Biochemist: The target is sulfur reduction protein DsrE from Oscillospiraceae: MKVLYHVDQVEAWQLAAGNALNMEEYCRREEVPCQMEIVANGPAVKGLVEPAAPYLSALAELAQGGTVVAACQNALRANQIDPQRLPGFVRVVPAGVVEIAQRQEEGFSYIKP

The starting nanobody, numbered sequentially like the target, is: QVQLQESGGGLVQPGGSLRLSCTASESLSRIFLMGWYRQISGKERELVARILTVNGRADYSDSVKGRFTITRDNTKNTVYLQMNSLKRGDTAVYYCNAQRYYDGERENIWGQGTQVTVSS

Computed backbone of the complex, before any changes:
């Protein structure tokens, strides 16, 4: 199971995290290999520097389970976010749209919550 | 660049206790995972305990469950390993480890290592 979640609005983070946790649970229960990535671009990158955001705990847990949580460098720059403010589990990628396209070429199913 | 300062360790008798400390040079919010690995003489380095810095959830190897406890203090950028009911098989060099993404890559940062010896 290869799944890519695309988050481009802050409001979608809670649902994206919940969907990813449900998928992880399904794969674990069914003993199916699970490979997930969550890519944030546009305004969604602001949600990764919200210290009280309730979904950050879930994202960290997903990352510990092997899910990549990626932030678009162009989006960080556009929103004036220093990458050093990101939680340590977040990977910065050069361009979110390139990351999304490459994962789909690798056979990831695209989900936009 | 994150630096790790370890303290604690030493010689104890079987059944004794020790507490290790590891202080990061940056905020724990910038770190993904912190914890300890150990190298028992003649073996490869193995996970002992680690903590997810965002929410404090801990994982333990089966060999230390119920005897060791890892905790964090975000105000001091420090994690602690309380080692109780120590056994001769716990004798090892204990290495603090921190993991994070830096410049797009997963980074492993290691402390200098701390000897723990359990001997009568």
């Amino acid at each position: 199971m290869k799944v890519l979640y695309h988050v481009d609005q802050v409001e979608a983070w809670q649902l994206a995290a919940g969907n990813a946790l449900n998928m992880e649970e399904y794969c674990r229960r069914e003993e199916v290999p699970c490979q997930m990535e969550i890519v944030a671009n546009g305004p969604a990158v602001k949600g990764l520097v919200e210290p009280a955001a309730p979904y950050l705990s879930a994202l960290a847990e997903l990352a510990q389970g092997g899910t990549v949580v990626a932030a678009c460098q162009n989006a960080l720059r556009a929103n004036q976010i220093d990458p050093q403010r990101l939680p340590g589990f977040v990977r910065v990628v050069p361009a979110g749209v390139v990351e999304i396209a490459q994962r789909q070429e690798e056979g990831f199913s695209y989900i936009k919550p | 660049q994150v630096q790790l300062q370890e303290s604690g360790g030493g010689l104890v008798q079987p059944g004794g206790s020790l507490r290790l400390s590891c202080t990061a040079s940056e905020s724990l919010s910038r770190i993904f995972l912190m914890g300890w690995y150990r190298q028992i003489s003649g073996k490869e380095r193995e996970l002992v305990a680690r903590i997810l810095t965002v929410n404090g959830r801990a994982d333990y190897s089966d060999s230390v469950k119920g005897r060791f406890t890892i905790t964090r203090d975000n105000t001091k950028n420090t994690v602690y390993l309380q080692m109780n009911s120590l056994k001769r098989g716990d004798t090892a060099v204990y290495y603090c480890n921190a993991q994070r993404y830096y410049d797009g890559e997963r980074e492993n940062i290691w402390g200098q290592g701390t000897q723990v010896t359990v001997s009568s």

All structures and binding outcomes here are predicted, not measured.

What do the nanobody swaps Ile31Lys, Val54Leu and Arg57His do?

Structural biologist: They are predicted to impair binding greatly. Val54 originally rests against target Ala60 and Phe89, Arg57 forms a salt bridge with target Glu61, and Ile31 grazes the surface. The variant has no reliable placement, so the cause is unclear.

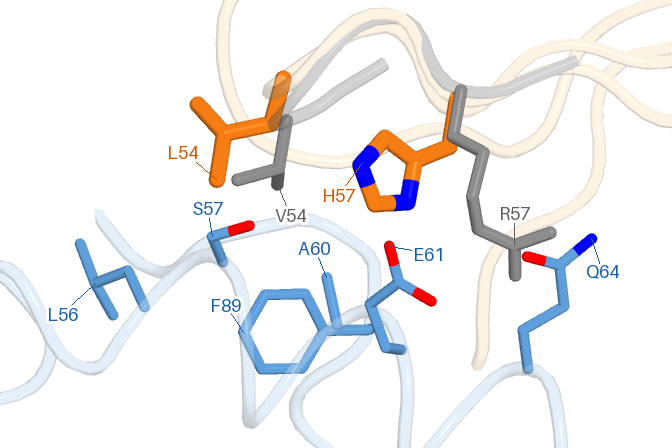
Val54Leu and Arg57His are overlaid on the earlier pose, with old side chains gray, new ones orange, and target residues, including Ala60, Glu61 and Phe89, blue. Only one of the repeated predictions is pictured each time, with dashes for its possible hydrogen bonds; the description keeps to bonds found in a majority of the models.

Biochemist: What about Phe32Tyr, Asn55Ser and Tyr101Arg?

Structural biologist: That step comes out far behind in the prediction. The rings of Phe32 and Tyr101 both lie against target Phe89, while Asn55 hydrogen-bonds to target Ser57 and Glu61. Added polarity may disturb the ring packing, but the new pose is uncertain.

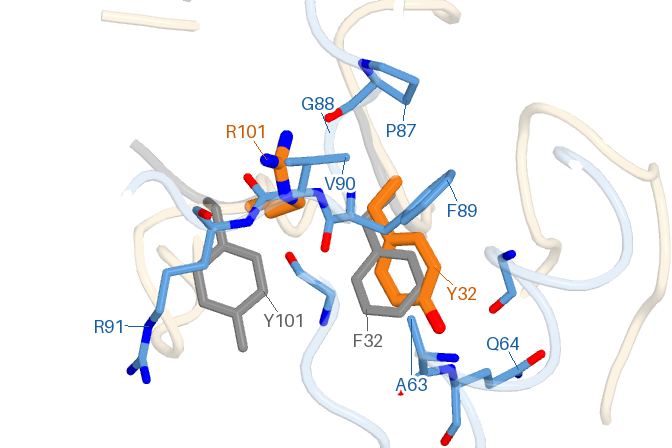
Phe32Tyr and Tyr101Arg are overlaid on the earlier pose near target Ala63, Phe89 and Arg91.

Biochemist: And Leu52Ser with Glu105Leu?

Structural biologist: The pair is computed to be strongly unfavorable. Leu52 covers target Ala60 and Glu61, whereas Glu105 only brushes target Arg91. Serine may be too small to replace leucine, though no dependable pose shows this.

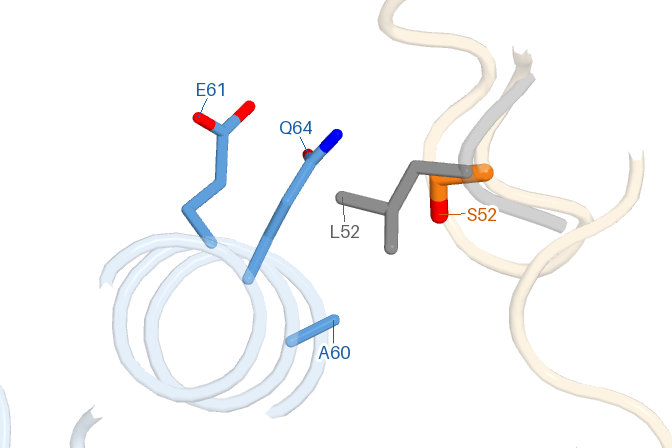
Leu52Ser is overlaid on the earlier pose beside target Ala60, Glu61 and Gln64.

Biochemist: How do Ser29Phe, Phe32Leu and Arg57Lys fare?

Structural biologist: They come out ahead in the prediction, giving a new running best. Phe29 keeps serine's backbone hydrogen bond to target Gly88 and adds packing against target Pro51, Leu56, Leu86 and Pro87. Leu32 touches target Ala60, Ala63 and Phe89, while Lys57 loses arginine's salt bridge. Covering a hydrophobic patch with Phe29 plausibly helps, but no swap is isolated.

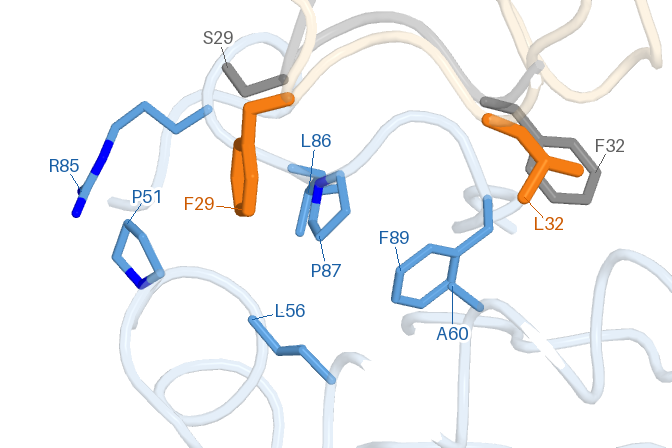
Phe32Leu and Ser29Phe appear with target Pro51, Leu56, Pro87 and Phe89.

Biochemist: From there, what of Arg30Tyr, Leu32Val and Glu105Tyr?

Structural biologist: They are predicted to diminish binding sharply. Arg30 hydrogen-bonds to the backbone of target Gln84. Tyrosine may not reproduce that bond, and valine may fall short of leucine's partners, but the variant cannot be placed reliably.

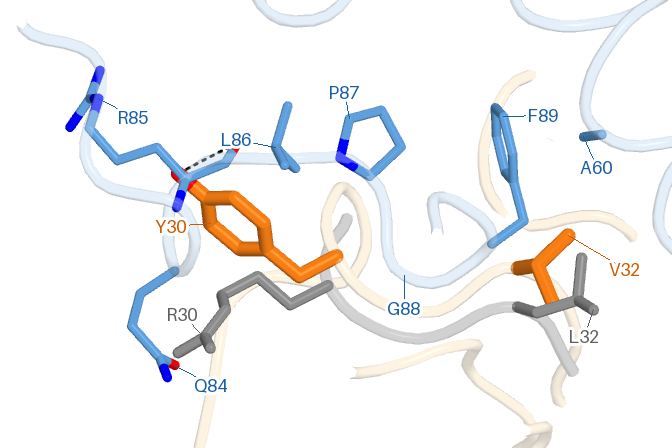
Arg30Tyr and Leu32Val are shown with target Ala60, Gln84 and Phe89.

Biochemist: And Phe29Gln, Arg30Gln and Leu32His?

Structural biologist: These land far behind in the prediction, with no trustworthy pose. Phe29 and Leu32 cover nonpolar target surface, which probably suits glutamine and histidine poorly, and Arg30's bond is also at risk.

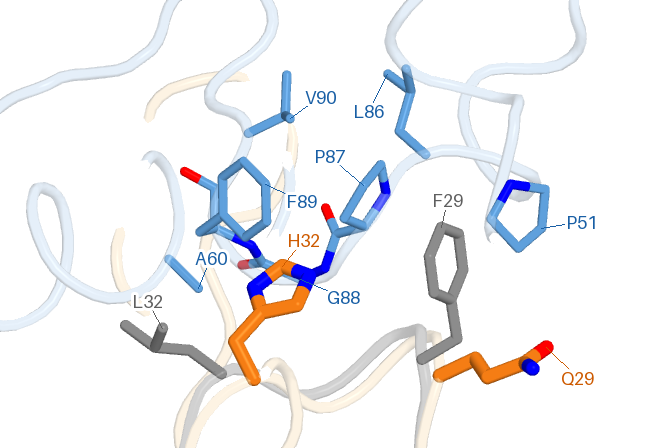
Leu32His and Phe29Gln are overlaid on the earlier pose near target Pro51, Ala60 and Phe89.

Biochemist: What happens with Tyr101Trp and Gly104Asp in CDR3?

Structural biologist: Together they are predicted to boost binding, and both join the running best. Like tyrosine, Trp101 bonds through its backbone to target Gly88 and lies along target Phe89, Val90 and Arg91. Asp104 gives up glycine's backbone bond to target Arg91, but nanobody Asp103 gains a backbone bond to target Val92, which may explain the benefit.

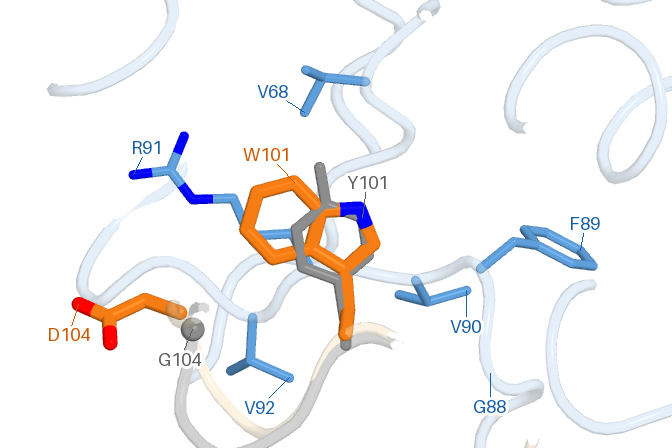
Tyr101Trp and Gly104Asp appear beside target Phe89, Arg91 and Val92.

Biochemist: What about Arg30Lys, Trp101Tyr and Asp104Gly?

Structural biologist: That set is computed to be highly unfavorable. Lys30 still bonds to target Gln84 but loses arginine's packing there, and Tyr101 keeps tryptophan's partners. Gly104 regains its bond to target Arg91, while Asp103's bond to target Val92 disappears. Either loss could matter.

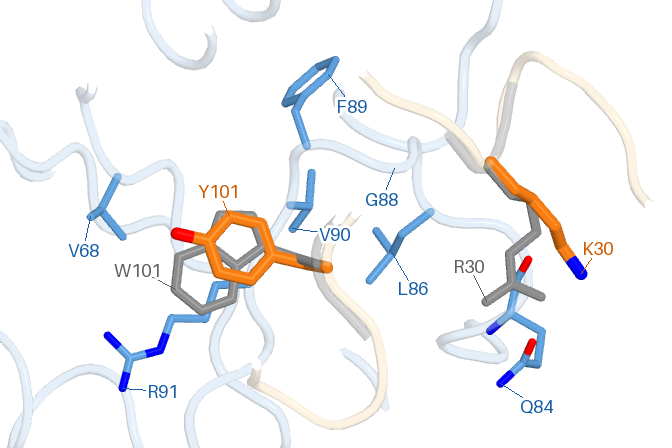
Trp101Tyr and Arg30Lys are drawn with target Gln84, Phe89 and Arg91.

Biochemist: And Arg30Gly, Leu32Tyr and Asn55Arg?

Structural biologist: Predicted binding is severely impaired. Glycine removes the side chain that meets target Gln84, while tyrosine and arginine add bulk beside the target helix carrying Ser57 and Ala60. Without a credible pose, crowding is only a guess.

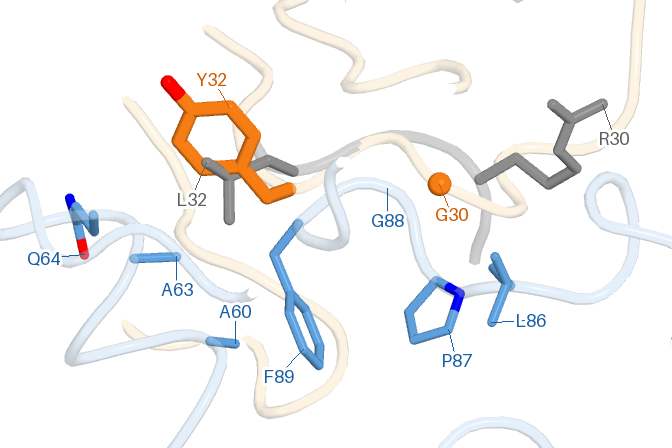
Leu32Tyr and Arg30Gly are overlaid on the earlier pose near target Ala63, Leu86 and Phe89.

Biochemist: How does Asn55Ser with Asp104Gly do?

Structural biologist: It falls far behind in the prediction. Ser55 touches target Ser57 without asparagine's hydrogen bonds, and nanobody Leu32 loses contact with target Ala60 and Ala63. Gly104 again coincides with losing the bond to target Val92, suggesting that glycine's flexibility lets this loop shift.

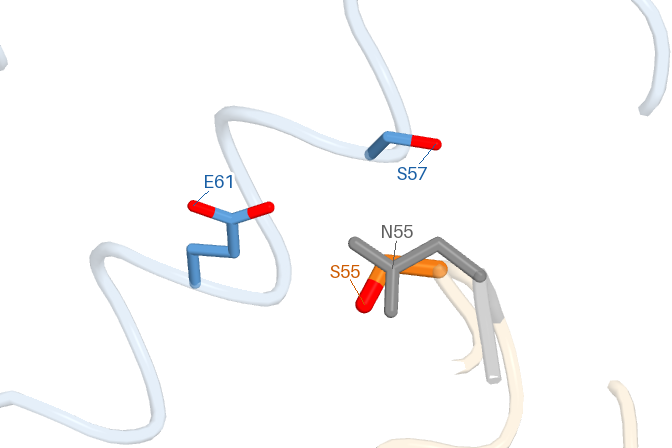
Asn55Ser is shown with target Ser57 and Glu61.

Biochemist: What do Phe29Ser, Trp101Tyr and Asp103Glu give?

Structural biologist: They are predicted to diminish binding greatly. All three positions keep their backbone bonds, but Ser29 lacks the ring's contacts with target Leu56, Leu86 and Pro87, and nanobody Val54 also parts from target Leu56. Lost hydrophobic contact is the likeliest cause.

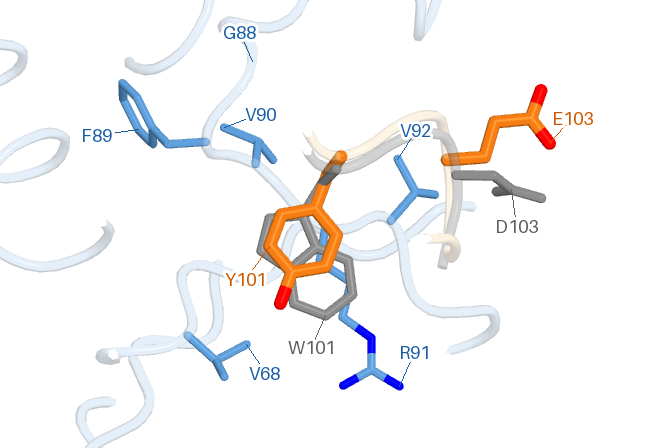
Trp101Tyr and Asp103Glu appear with target Phe89, Arg91 and Val92.

Biochemist: And Phe29Trp, Ile31Arg and Asp104Asn?

Structural biologist: This step is computed to be very unfavorable. Ile31 and Asp104 only skim the target, whereas Phe29 fits against its hydrophobic patch. Tryptophan might be too large there, but the pose is unresolved and any of the swaps could be responsible.

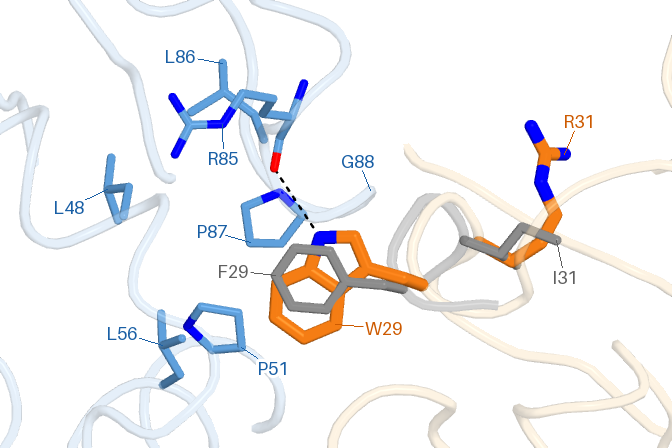
Phe29Trp and Ile31Arg are drawn near target Leu56, Pro87 and Gly88.

Biochemist: What about Leu52Asn with Asn55Ser?

Structural biologist: They come out about level in the prediction, so the running best stays. Asn52 trades some of leucine's packing for hydrogen bonds to target Gln64 and the backbone of target Ala60. Ser55 bonds to target Glu61 but now only touches target Ser57. Gains and losses may cancel.

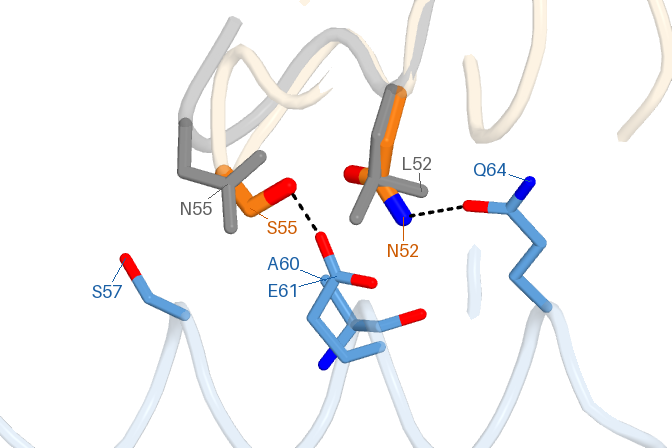
Leu52Asn and Asn55Ser appear with target Ser57, Ala60, Glu61 and Gln64.

Biochemist: And Leu52Asn and Asn55Ser together with Asp103Glu?

Structural biologist: That combination is predicted to improve binding, and all three enter the running best. Asn52 and Ser55 behave as in the previous step, so Asp103Glu makes the difference in this background. Glutamate keeps aspartate's backbone bond to target Val92, so its own contacts don't explain the gain.

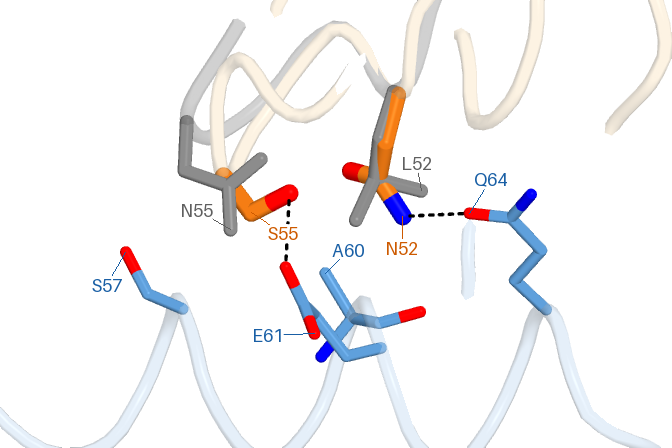
Leu52Asn and Asn55Ser are shown beside target Ser57, Ala60, Glu61 and Gln64.

Biochemist: How do Val54Met and Trp101Glu compare?

Structural biologist: Predicted binding is essentially unchanged, and neither is kept. Met54 meets target Leu56, Ala60 and Phe89, as valine does. Glu101 retains tryptophan's backbone bond and partners and adds a salt bridge to target Arg91, perhaps offsetting the missing ring.

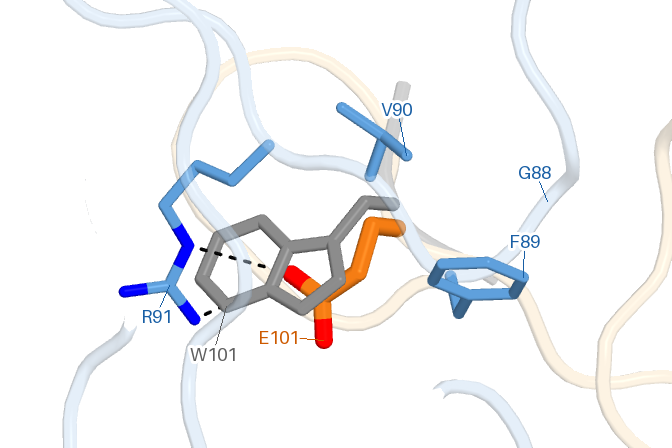
Trp101Glu is drawn with target Gly88, Phe89, Val90 and Arg91.

Biochemist: What of Arg30Ser and Asn52Gln?

Structural biologist: They come out far behind in the prediction. Serine probably cannot reach target Gln84 as arginine does, and glutamine's extra length could misalign the bonds Asn52 makes to target Ala60 and Gln64. The pose is too uncertain to tell.

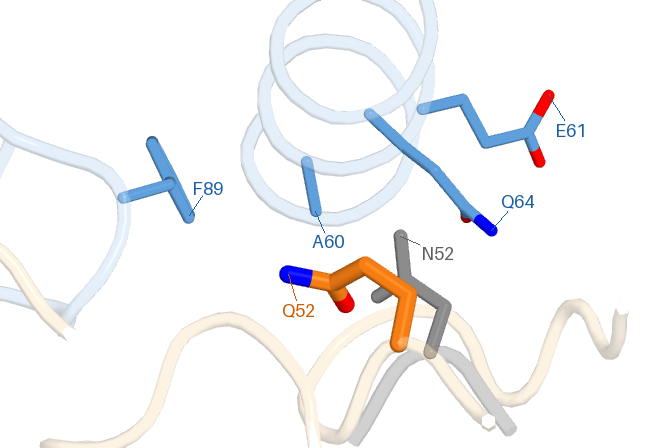
Asn52Gln appears near target Ala60, Glu61 and Gln64.

Biochemist: And Leu32Phe with Trp101Tyr?

Structural biologist: The pair is computed to be roughly neutral, leaving the running best in place. Phe32 keeps target Ala63 and Phe89 as partners and exchanges target Ala60 for Gln64 and Gly88. Tyr101 matches tryptophan's contacts, so similar coverage may explain the tie.

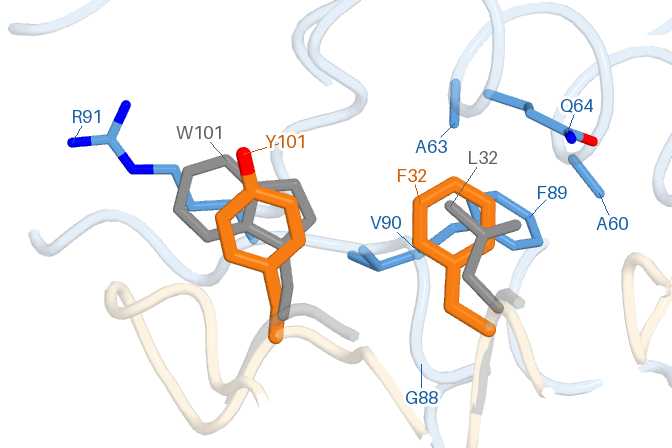
Leu32Phe and Trp101Tyr are shown with target Ala63, Gln64, Phe89 and Arg91.

Biochemist: Which design is best overall?

Structural biologist: The one carrying Ser29Phe, Phe32Leu, Leu52Asn, Asn55Ser, Arg57Lys, Tyr101Trp, Asp103Glu and Gly104Asp. It comes out far ahead of the start in the prediction, with a confidently modelled interface. Its sequence is: QVQLQESGGGLVQPGGSLRLSCTASESLFRILLMGWYRQISGKERELVARINTVSGKADYSDSVKGRFTITRDNTKNTVYLQMNSLKRGDTAVYYCNAQRWYEDERENIWGQGTQVTVSS

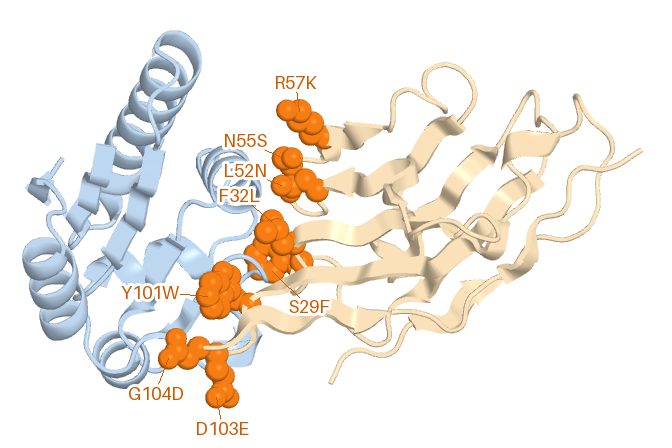
The final complex shows the target in pale blue and the nanobody in pale orange, with side chains that differ from the start as orange spheres.

Biochemist: So what does this target want from a binder?

Structural biologist: In CDR1, the predictions favor Phe29 on the hydrophobic patch around target Leu56 and Pro87, Arg30 reaching target Gln84, and leucine or phenylalanine at 32 against target Ala63 and Phe89. In CDR2, they favor nonpolar valine or methionine at 54 and a small hydrogen-bonding residue at 55 facing target Glu61, with leucine or asparagine at 52.

Nanobody positions 29 and 101 hold target Gly88 through backbone bonds, and 101 accepts tryptophan, tyrosine or glutamate in suitable combinations. The predictions also favor Glu103, backbone-paired with target Val92, and Asp104, which forms a salt bridge with target Arg91 in the final model.

They disfavor replacing nanobody Phe29 or Arg30, placing a positive charge at 31 or a polar ring at 32, and restoring Gly104. Those swaps all come bundled with others, so each warning is an inference.